Student: The target is a bacterial STAS domain-containing protein: MKYHIVEEDGFCFIKVSGETRKNEAVMARGGLSPYLKEKGIKVIMDMEELGKFEPITLVGVLNGIRKEVNLLRGDLKLCSLNPKVLTYLKLNRLDEIFQVYEDREMAKRSEWMDYGKR

The starting design is an 88-residue minibinder: SEEKLAEIFRKKFDKYLKKKGLDLQKAKDLEKTADEVIEFVKEILKEPEFAKNKKLVADAAAGAVVRQGPDNQDLAELVLERLKEDFQ

A model of the two together, with the target as the first chain:
């Protein structure tokens, strides 16, 4: 997969495209970690352009990002999932672990977890 | 439906883990733990509904493993890889 990162309006947008490769989770961690530095980071992962994927490999990528974001006391949202990705998450009850929204605007407007809330 | 089969799979898998006293998050031997998961899969494939849906079963087994914890990614990939070999 290819990752396009844009910081905008206080959000970190990660747009993914292309197809999962072998060892994608390891490569993604190495490529994305430099951008996952801010405490309380708000990450939106946009999957609209995701191509062919191996489901368990994709989950490995998502879990790796979630782990990094949680260390920063941030929050991760997913959006624009195609039906095949969404079906896989639901079949394995992984939709209970990830916050999924229809698009970027819904992800932005919805409640964000505030770990350090006063 | 596929959702019902996946839910039945998860319930049976959880029961199997409890019966075996197997905690996937504390497993140190990936090869041995993968064998135990695959033993369950082979048993469940004796049921016709699951036998007709081997891809769903393989995906559900790997998904159930990684659902136990994000650090179980390597185990989940190993289980899926071995099941693909067994289904050849």
């Amino acid at each position: 997969m290819k990752y396009h990162i844009v910081e905008e309006d206080g959000f970190c947008f990660i747009k993914v495209s292309g197809e999962t490769r072998k060892n994608e989770a390891v490569m993604a961690r190495g490529g994305l970690s430099p951008y996952l530095k801010e405490k309380g980071i708000k990450v939106i992962m946009d999957m609209e352009e995701l191509g062919k994927f191996e489901p368990i490999t994709l989950v490995g990528v998502l879990n790796g990002i979630r782990k990094e974001v949680n260390l920063l006391r941030g929050d991760l949202k997913l959006c624009s999932l195609n039906p095949k990705v969404l079906t896989y998450l639901k079949l394995n009850r992984l939709d209970e672990i990830f916050q999924v929204y229809e698009d970027r605007e819904m992800a932005k407007r919805s409640e964000w977890m505030d770990y350090g809330k006063r | 439906s596929e959702e019902k089969l996946a839910e039945i799979f998860r319930k049976k898998f959880d029961k199997y883990l409890k019966k075996k006293g197997l905690d996937l998050q504390k497993a140190k031997d990936l090869e041995k733990t993968a064998d135990e998961v695959i033993e369950f899969v082979k048993e469940i494939l004796k049921e016709p509904e699951f036998a007709k849906n081997k891809k769903l079963v393989a995906d559900a087994a790997a998904g159930a493993v990684v659902r136990q914890g994000p650090d179980n990614q390597d185990l989940a990939e190993l289980v899926l890889e071995r099941l693909k070999e067994d289904f050849q």

How does it sit?

Tutor: Binder helix 1 lies against target L91 and R93. Helix 4 runs across target I56, V59, Y88 and L94, the following loop meets target N63 and K67, and helix 5 covers target I56 and reaches E54. All structures and binding effects here are computed, and none has been tested experimentally.

Student: Round one is L80→G, in helix 5, where the leucine rests against target I56. What does it do to the strength of the complex?

Tutor: It is predicted to strengthen it greatly, and becomes the current lead. Glycine only grazes target I56, and the pose shifts: binder V66 now meets target N63 and hydrogen-bonds through its backbone to target R66. Removing bulk probably lets the binder settle more favorably.

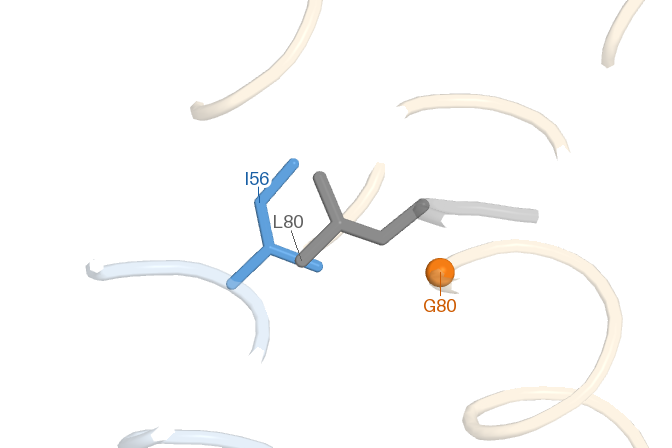
L80→G beside target I56, with the old binder overlaid on the new pose; old side chains are gray, new ones orange and target residues blue. The close-ups each come from a single predicted structure, whose polar contacts are dashed; the text goes by what most predictions agree on, which may be fewer bonds.

Student: Loop residue P70 touches target R66 and K67, while E77 in helix 5 touches target A25 and forms a salt bridge with R29. How does P70→L/E77→G affect recognition?

Tutor: Predicted recognition suffers. Leucine reaches target R66 and I97, but glycine makes no lasting contact. Losing the salt bridge or proline's rigidity could be responsible.

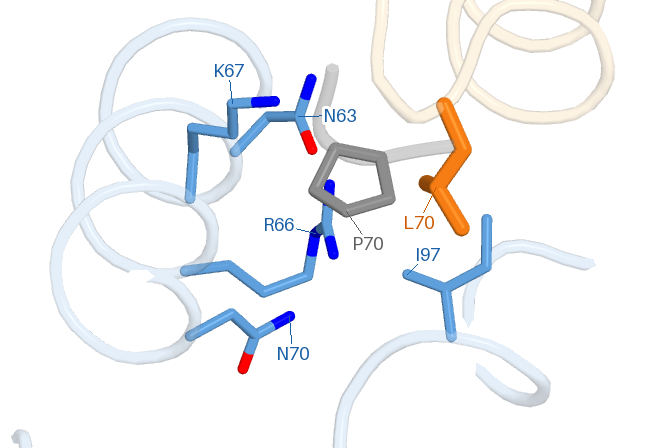
P70→L with target N63, R66, K67, N70 and I97.

Student: D59, in helix 4, touches target Y88 and sits near the like-charged target E54. How would D59→F change engagement?

Tutor: Modelled engagement is about unchanged, so the current lead stays. The ring contacts target P55, I56, V59, Y88 and N92, but extra contact need not bring a benefit.

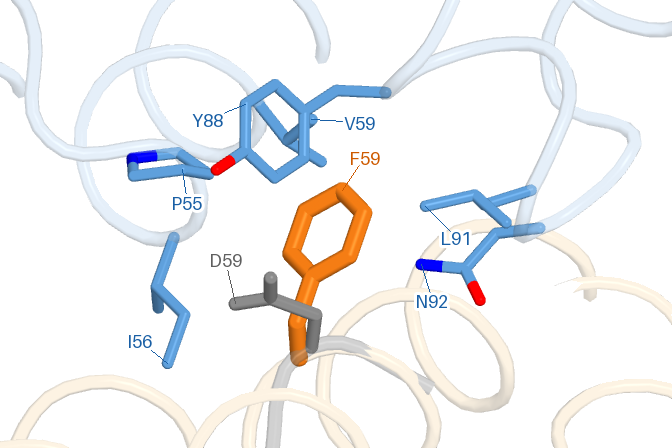
D59→F with target P55, I56, V59, Y88, L91 and N92.

Student: In helix 1, E2 grazes target L91, while R10 hydrogen-bonds to that residue's backbone and leans on target R93. What does E2→D/R10→N do to the complex?

Tutor: It weakens it greatly in the prediction. Aspartate still grazes target L91, but asparagine loses the hydrogen bond, and binder R67 loses its salt bridge to target E96. This pair alone cannot show which mutation matters.

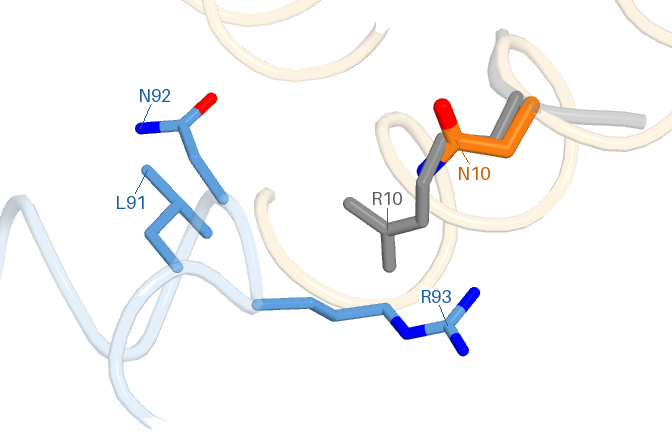
R10→N with target L91, N92 and R93.

Student: A62, in helix 4, touches target I56. Could you help me understand the effect of A62→R on recognition?

Tutor: Computed recognition looks essentially the same, and the mutation is left behind. Arginine hydrogen-bonds to the backbone of target I56, but nearby contacts rearrange, perhaps with gains and losses cancelling.

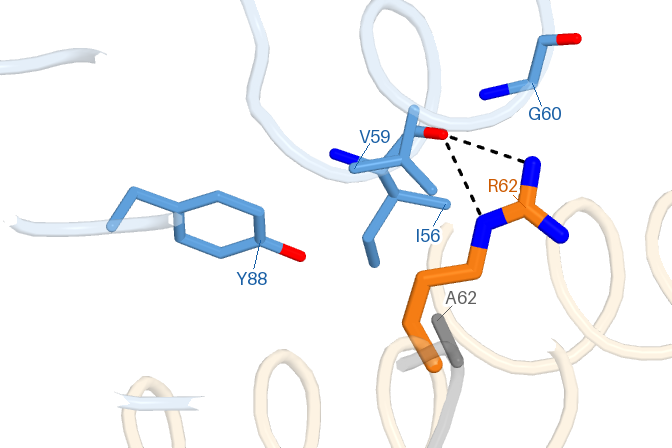
A62→R with target I56, V59, G60 and Y88.

Student: How would E2→I/G69→R change engagement? E2 brushes target L91, and loop residue G69 brushes target R66.

Tutor: Engagement is expected to weaken sharply. Isoleucine rests on target L91, but the arginine finds no steady partner, and binder R67 loses its bonds to target R93 and E96. The loop may need glycine's flexibility, though neither mutation is isolated.

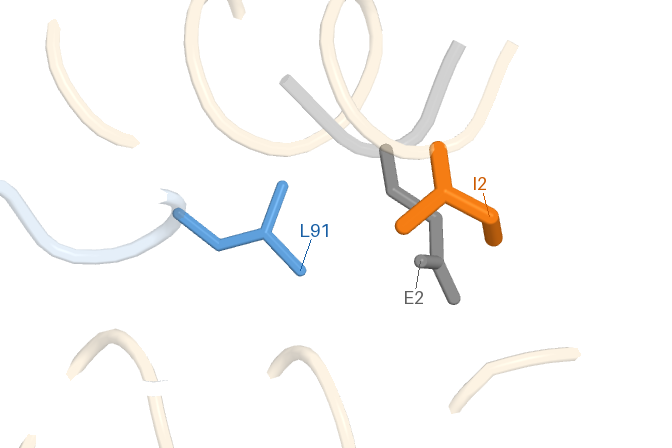
E2→I beside target L91.

Student: A6, in helix 1, touches target L91. R67, in helix 4, bonds to the backbone of target R93 and pairs with E96. What does A6→V/R67→E do to the complex?

Tutor: It is predicted to weaken it severely, with no reliable placement of the binder. Glutamate would face the like-charged target E96, a plausible cause, though valine could also crowd the interface.

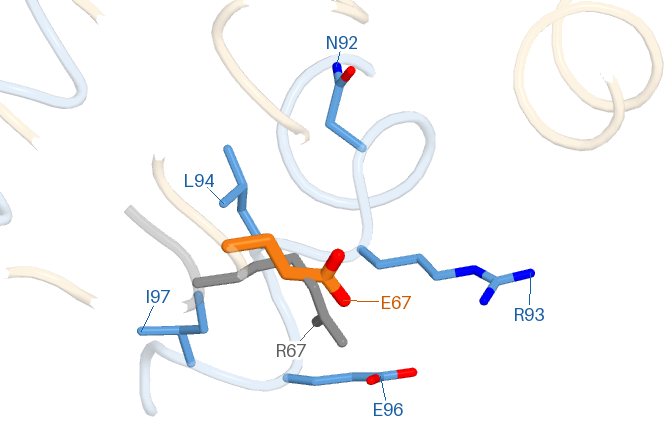
R67→E with target N92, R93, L94, E96 and I97.

Student: Q73, in helix 5, hydrogen-bonds to target N63 and the backbone of G60, and touches target G64 and K67. How does Q73→L affect recognition?

Tutor: Predicted recognition suffers badly, and the binder's position becomes uncertain. Leucine lacks glutamine's amide, so it probably leaves those polar target groups unsatisfied.

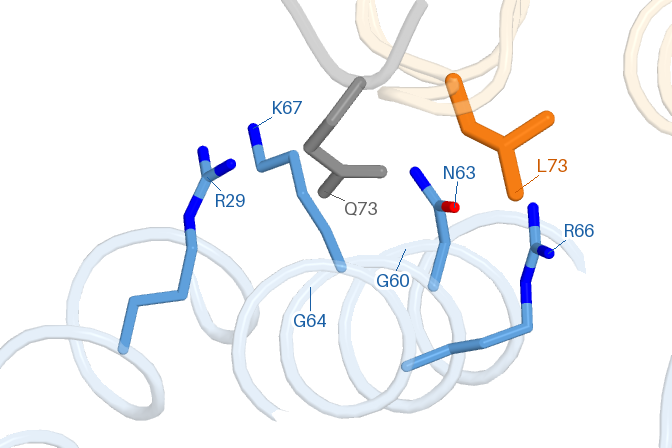
Q73→L with target R29, G60, N63, G64, R66 and K67.

Student: How would R10→N alone change engagement, given the arginine's contacts with target L91 and R93?

Tutor: It greatly weakens modelled engagement, enough to account for the earlier pair. Asparagine only skims target L91 and N92, and binder R67 again loses its bonds to target R93 and E96. Arginine's reach seems to secure this edge, despite the positive charge on target R93.

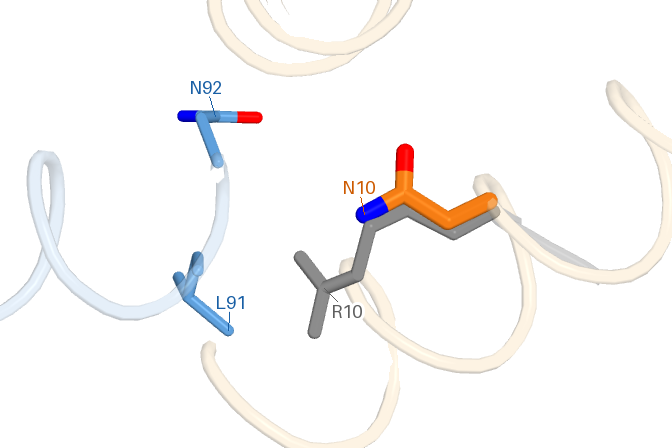
R10→N near target L91 and N92, with the old binder overlaid on the new pose.

Student: Q73 bonds to target G60 and N63, and G80 grazes target I56. What does Q73→M/G80→A do to the complex?

Tutor: The predicted complex is much weaker. Methionine touches target N63 without those hydrogen bonds, and alanine presses against target I56. Lost polar bonding and restored bulk could both contribute.

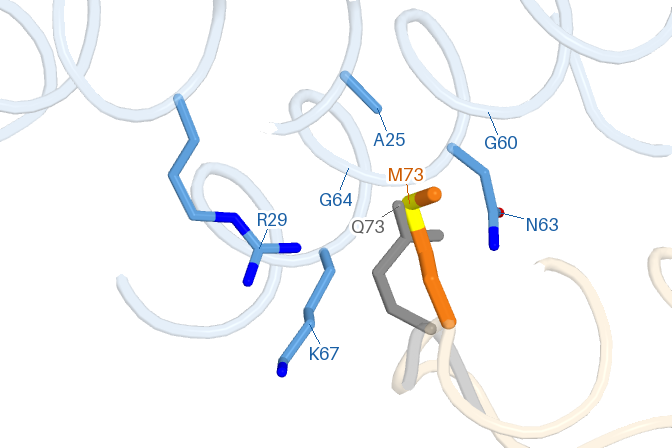
Q73→M with target A25, R29, G60, N63, G64 and K67.

Student: What about recognition with G80→K, replacing that glycine beside target I56?

Tutor: It suffers greatly in the prediction. Lysine touches target I56 and forms a salt bridge with E54, but the pose shifts, and binder V66 loses target N63, R66 and L94. As with leucine, a side chain here seems to obstruct the better seating.

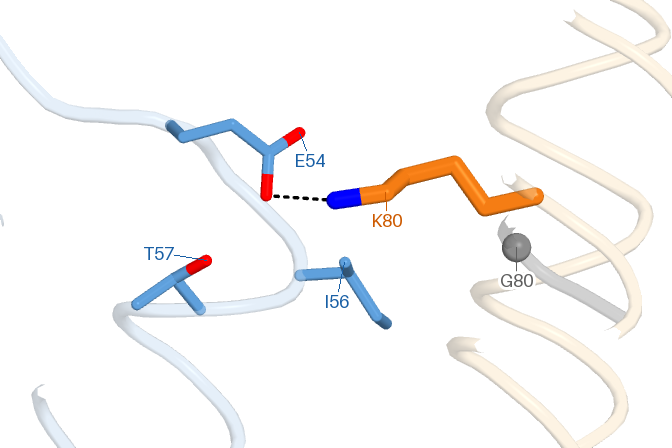
G80→K with target E54, I56 and T57, the old binder overlaid on the new pose.

Student: Loop residue N72 brushes target N63. K84, in helix 5, touches target E54 and I56 and hydrogen-bonds to T57. How would N72→D/K84→Y change engagement?

Tutor: It weakens computed engagement. Aspartate only skims target K67, tyrosine keeps just target E54, and binder V66 and R67 lose hydrogen bonds. The ring may fit poorly, but the mutations cannot be separated.

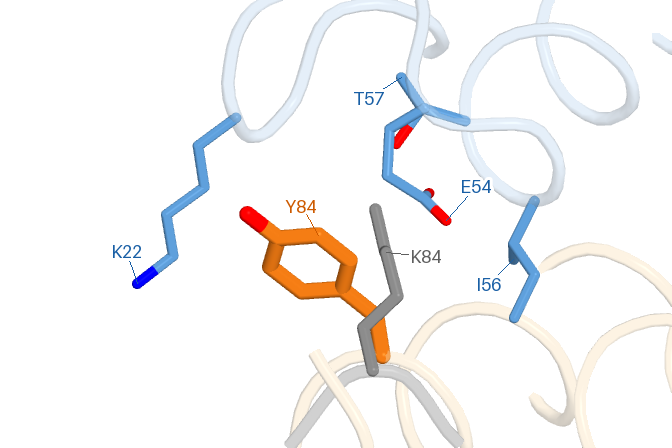
K84→Y with target K22, E54, I56 and T57.

Student: In helix 5, A76 lightly touches target N63, as G80 does target I56. What does A76→G/G80→A do to the complex?

Tutor: It is expected to weaken it greatly. Both new residues only graze target I56, while binder V66 loses target N63 and R66 and meets I56. That resembles the starting arrangement, perhaps because position 80 has a side chain again, though the new glycine could also loosen the helix.

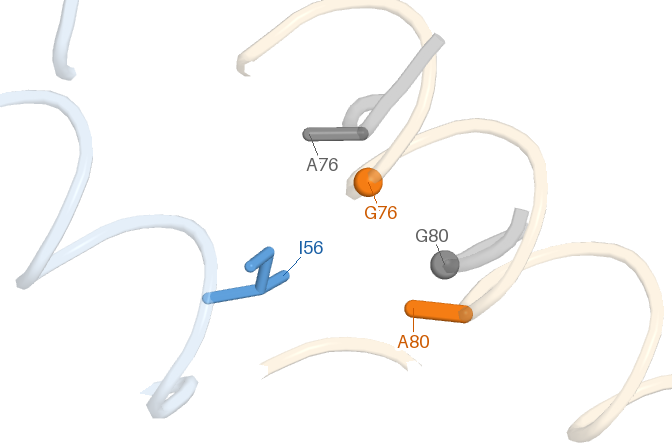
A76→G/G80→A beside target I56, with the old binder overlaid on the new pose.

Student: In helix 4, A60 brushes target N92 and G63 brushes target L94. How does A60→L/G63→F affect recognition?

Tutor: Modelled recognition suffers badly. Leucine still only brushes target N92, while phenylalanine contacts target P55, I56, V59, N92 and L94. The pose shifts and binder V66 loses target N63 and R66, so the ring may act as a wedge.

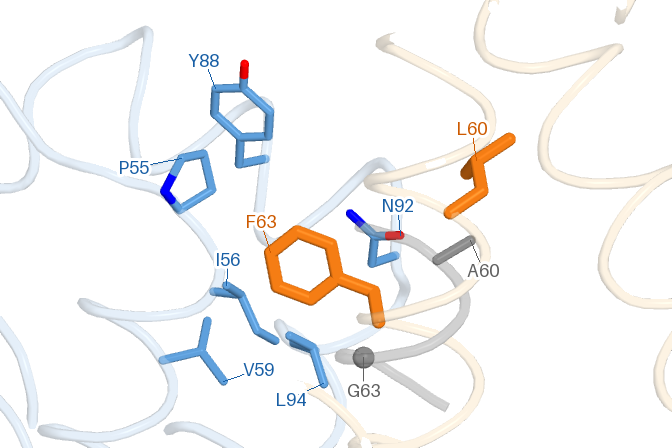
A60→L/G63→F with target P55, I56, V59, Y88, N92 and L94.

Student: How would Q73→M alone change engagement, replacing the amide that bonds to target G60 and N63?

Tutor: It weakens predicted engagement. Methionine lies against target R29, N63 and G64 but, like leucine, cannot reproduce those bonds. The drop is smaller than with Q73→M/G80→A, suggesting that alanine carried its own cost.

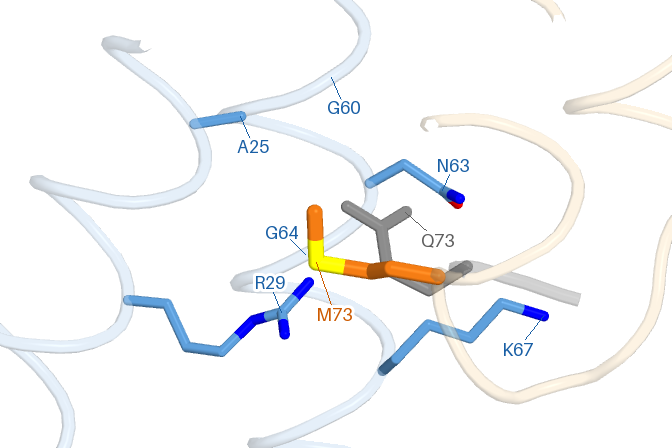
Q73→M with target A25, R29, G60, N63, G64 and K67.

Student: G63 skims target L94, and K84 contacts target E54, I56 and T57. What does G63→A/K84→L do to the complex?

Tutor: It strengthens it in the prediction, and both mutations enter the current lead. Alanine nestles against target N92 and L94. Leucine keeps target E54 and I56 while giving up the hydrogen bond to T57. A methyl may fill a small gap, and leucine may suit the nonpolar target I56, but neither earns the credit alone.

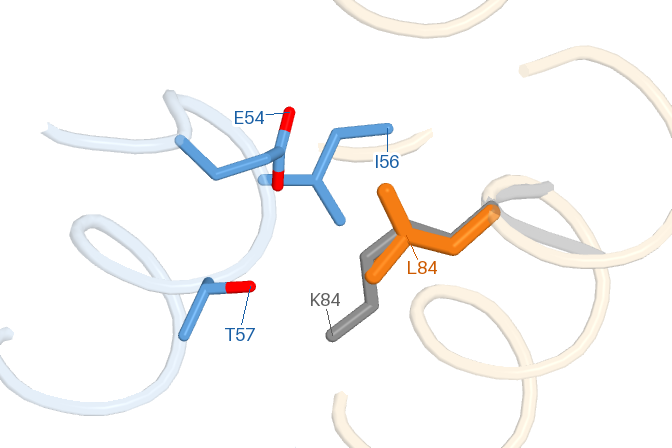
K84→L with target E54, I56 and T57.

Student: K15, in helix 1, has no lasting target contact. How does K15→E affect recognition?

Tutor: Predicted recognition looks essentially the same, and lysine stays. Glutamate makes no steady contact either, so the charge reversal is probably too distant to matter.

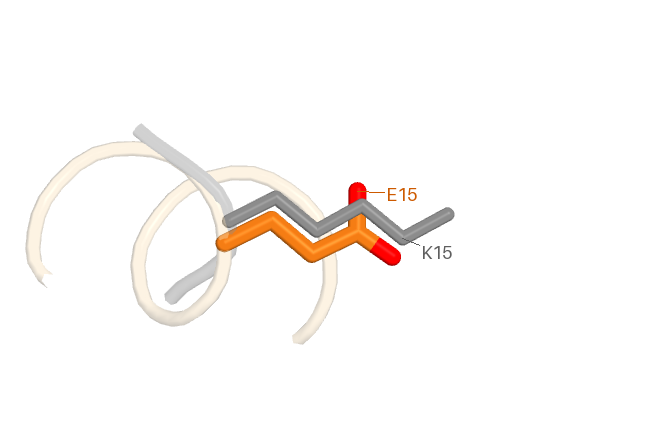
K15→E, with no target residue near enough to draw.

Student: In helix 4, V66 contacts target V59, N63, R66 and L94, while R67 contacts target R93, E96 and I97. How would V66→G/R67→I change engagement?

Tutor: Computed engagement weakens drastically, leaving no trustworthy pose. The pair removes both a nonpolar anchor and a salt-bridging side chain, and either loss might suffice.

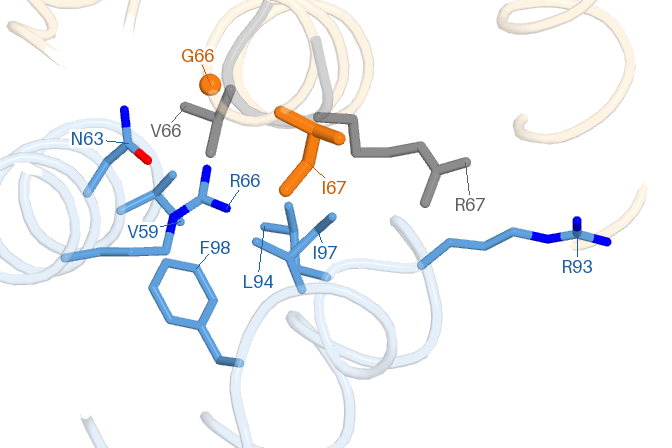
V66→G/R67→I overlaid on the earlier pose, with target V59, N63, R66, R93, L94, I97 and F98.

Student: E49, in helix 3, has no steady target contact, and A76 brushes target N63. What does E49→P/A76→V do to the complex?

Tutor: It is predicted to strengthen it, and both are kept. Proline makes no lasting contact, valine lightly touches target G60 and N63, and binder P70 gains backbone hydrogen bonds to target N63 and R66. A subtle reseating is possible, but the contacts do not reveal which mutation helps.

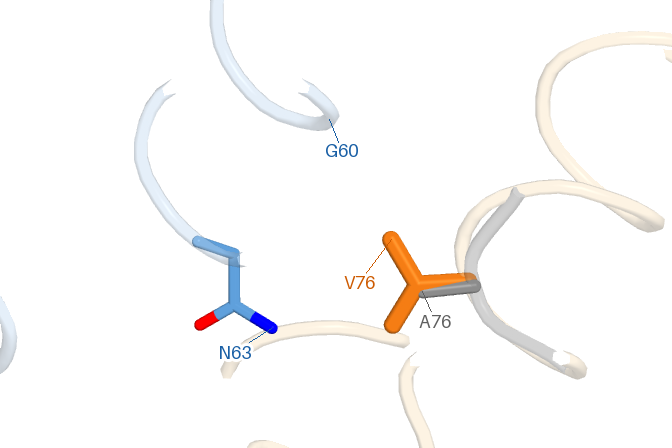
A76→V with target G60 and N63.

Student: Which design comes out best overall?

Tutor: The one carrying E49→P/G63→A/A76→V/L80→G/K84→L. Its predicted binding is far better than the start's, and its interface is modelled with confidence.

Its sequence is: SEEKLAEIFRKKFDKYLKKKGLDLQKAKDLEKTADEVIEFVKEILKEPPFAKNKKLVADAAAAAVVRQGPDNQDLVELVGERLLEDFQ

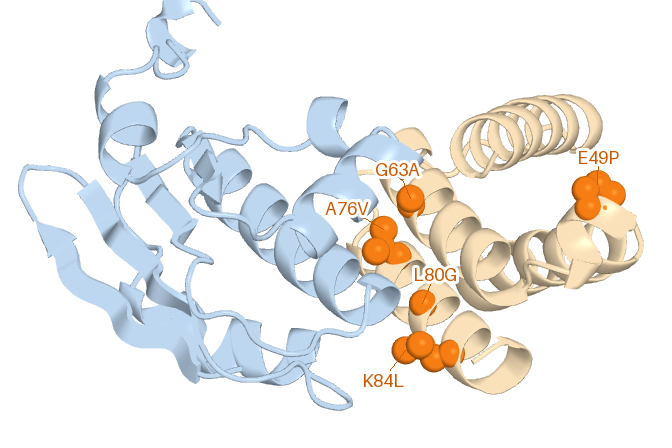
The final complex, with the target pale blue, the binder pale orange and side chains that differ from the start as orange spheres.

Student: What does this target want from a binder?

Tutor: The predictions favor close seating with well-placed polar anchors. Binder position 10 prefers a long arginine reaching the backbone of target L91, and position 73 a glutamine bonding to target G60, N63 and G64. Position 80 prefers glycine, leaving room for target I56.

Mutations made in pairs give less certain support to nonpolar V66 against target V59 and L94, positive R67 facing target E96, P70 in the loop, and E77 facing target R29. They also favor a small alanine at binder position 63 and leucine at 84, and the combination of proline at 49 with valine at 76.

The predictions argue against bulk at binder position 80, nonpolar replacements at 73, shortening R10 and, more tentatively, a ring at 63 or a negative charge at 67. Larger side chains at binder positions 59 and 62 bring no computed gain, and a new contact seems worth little if it unseats the rest of the interface.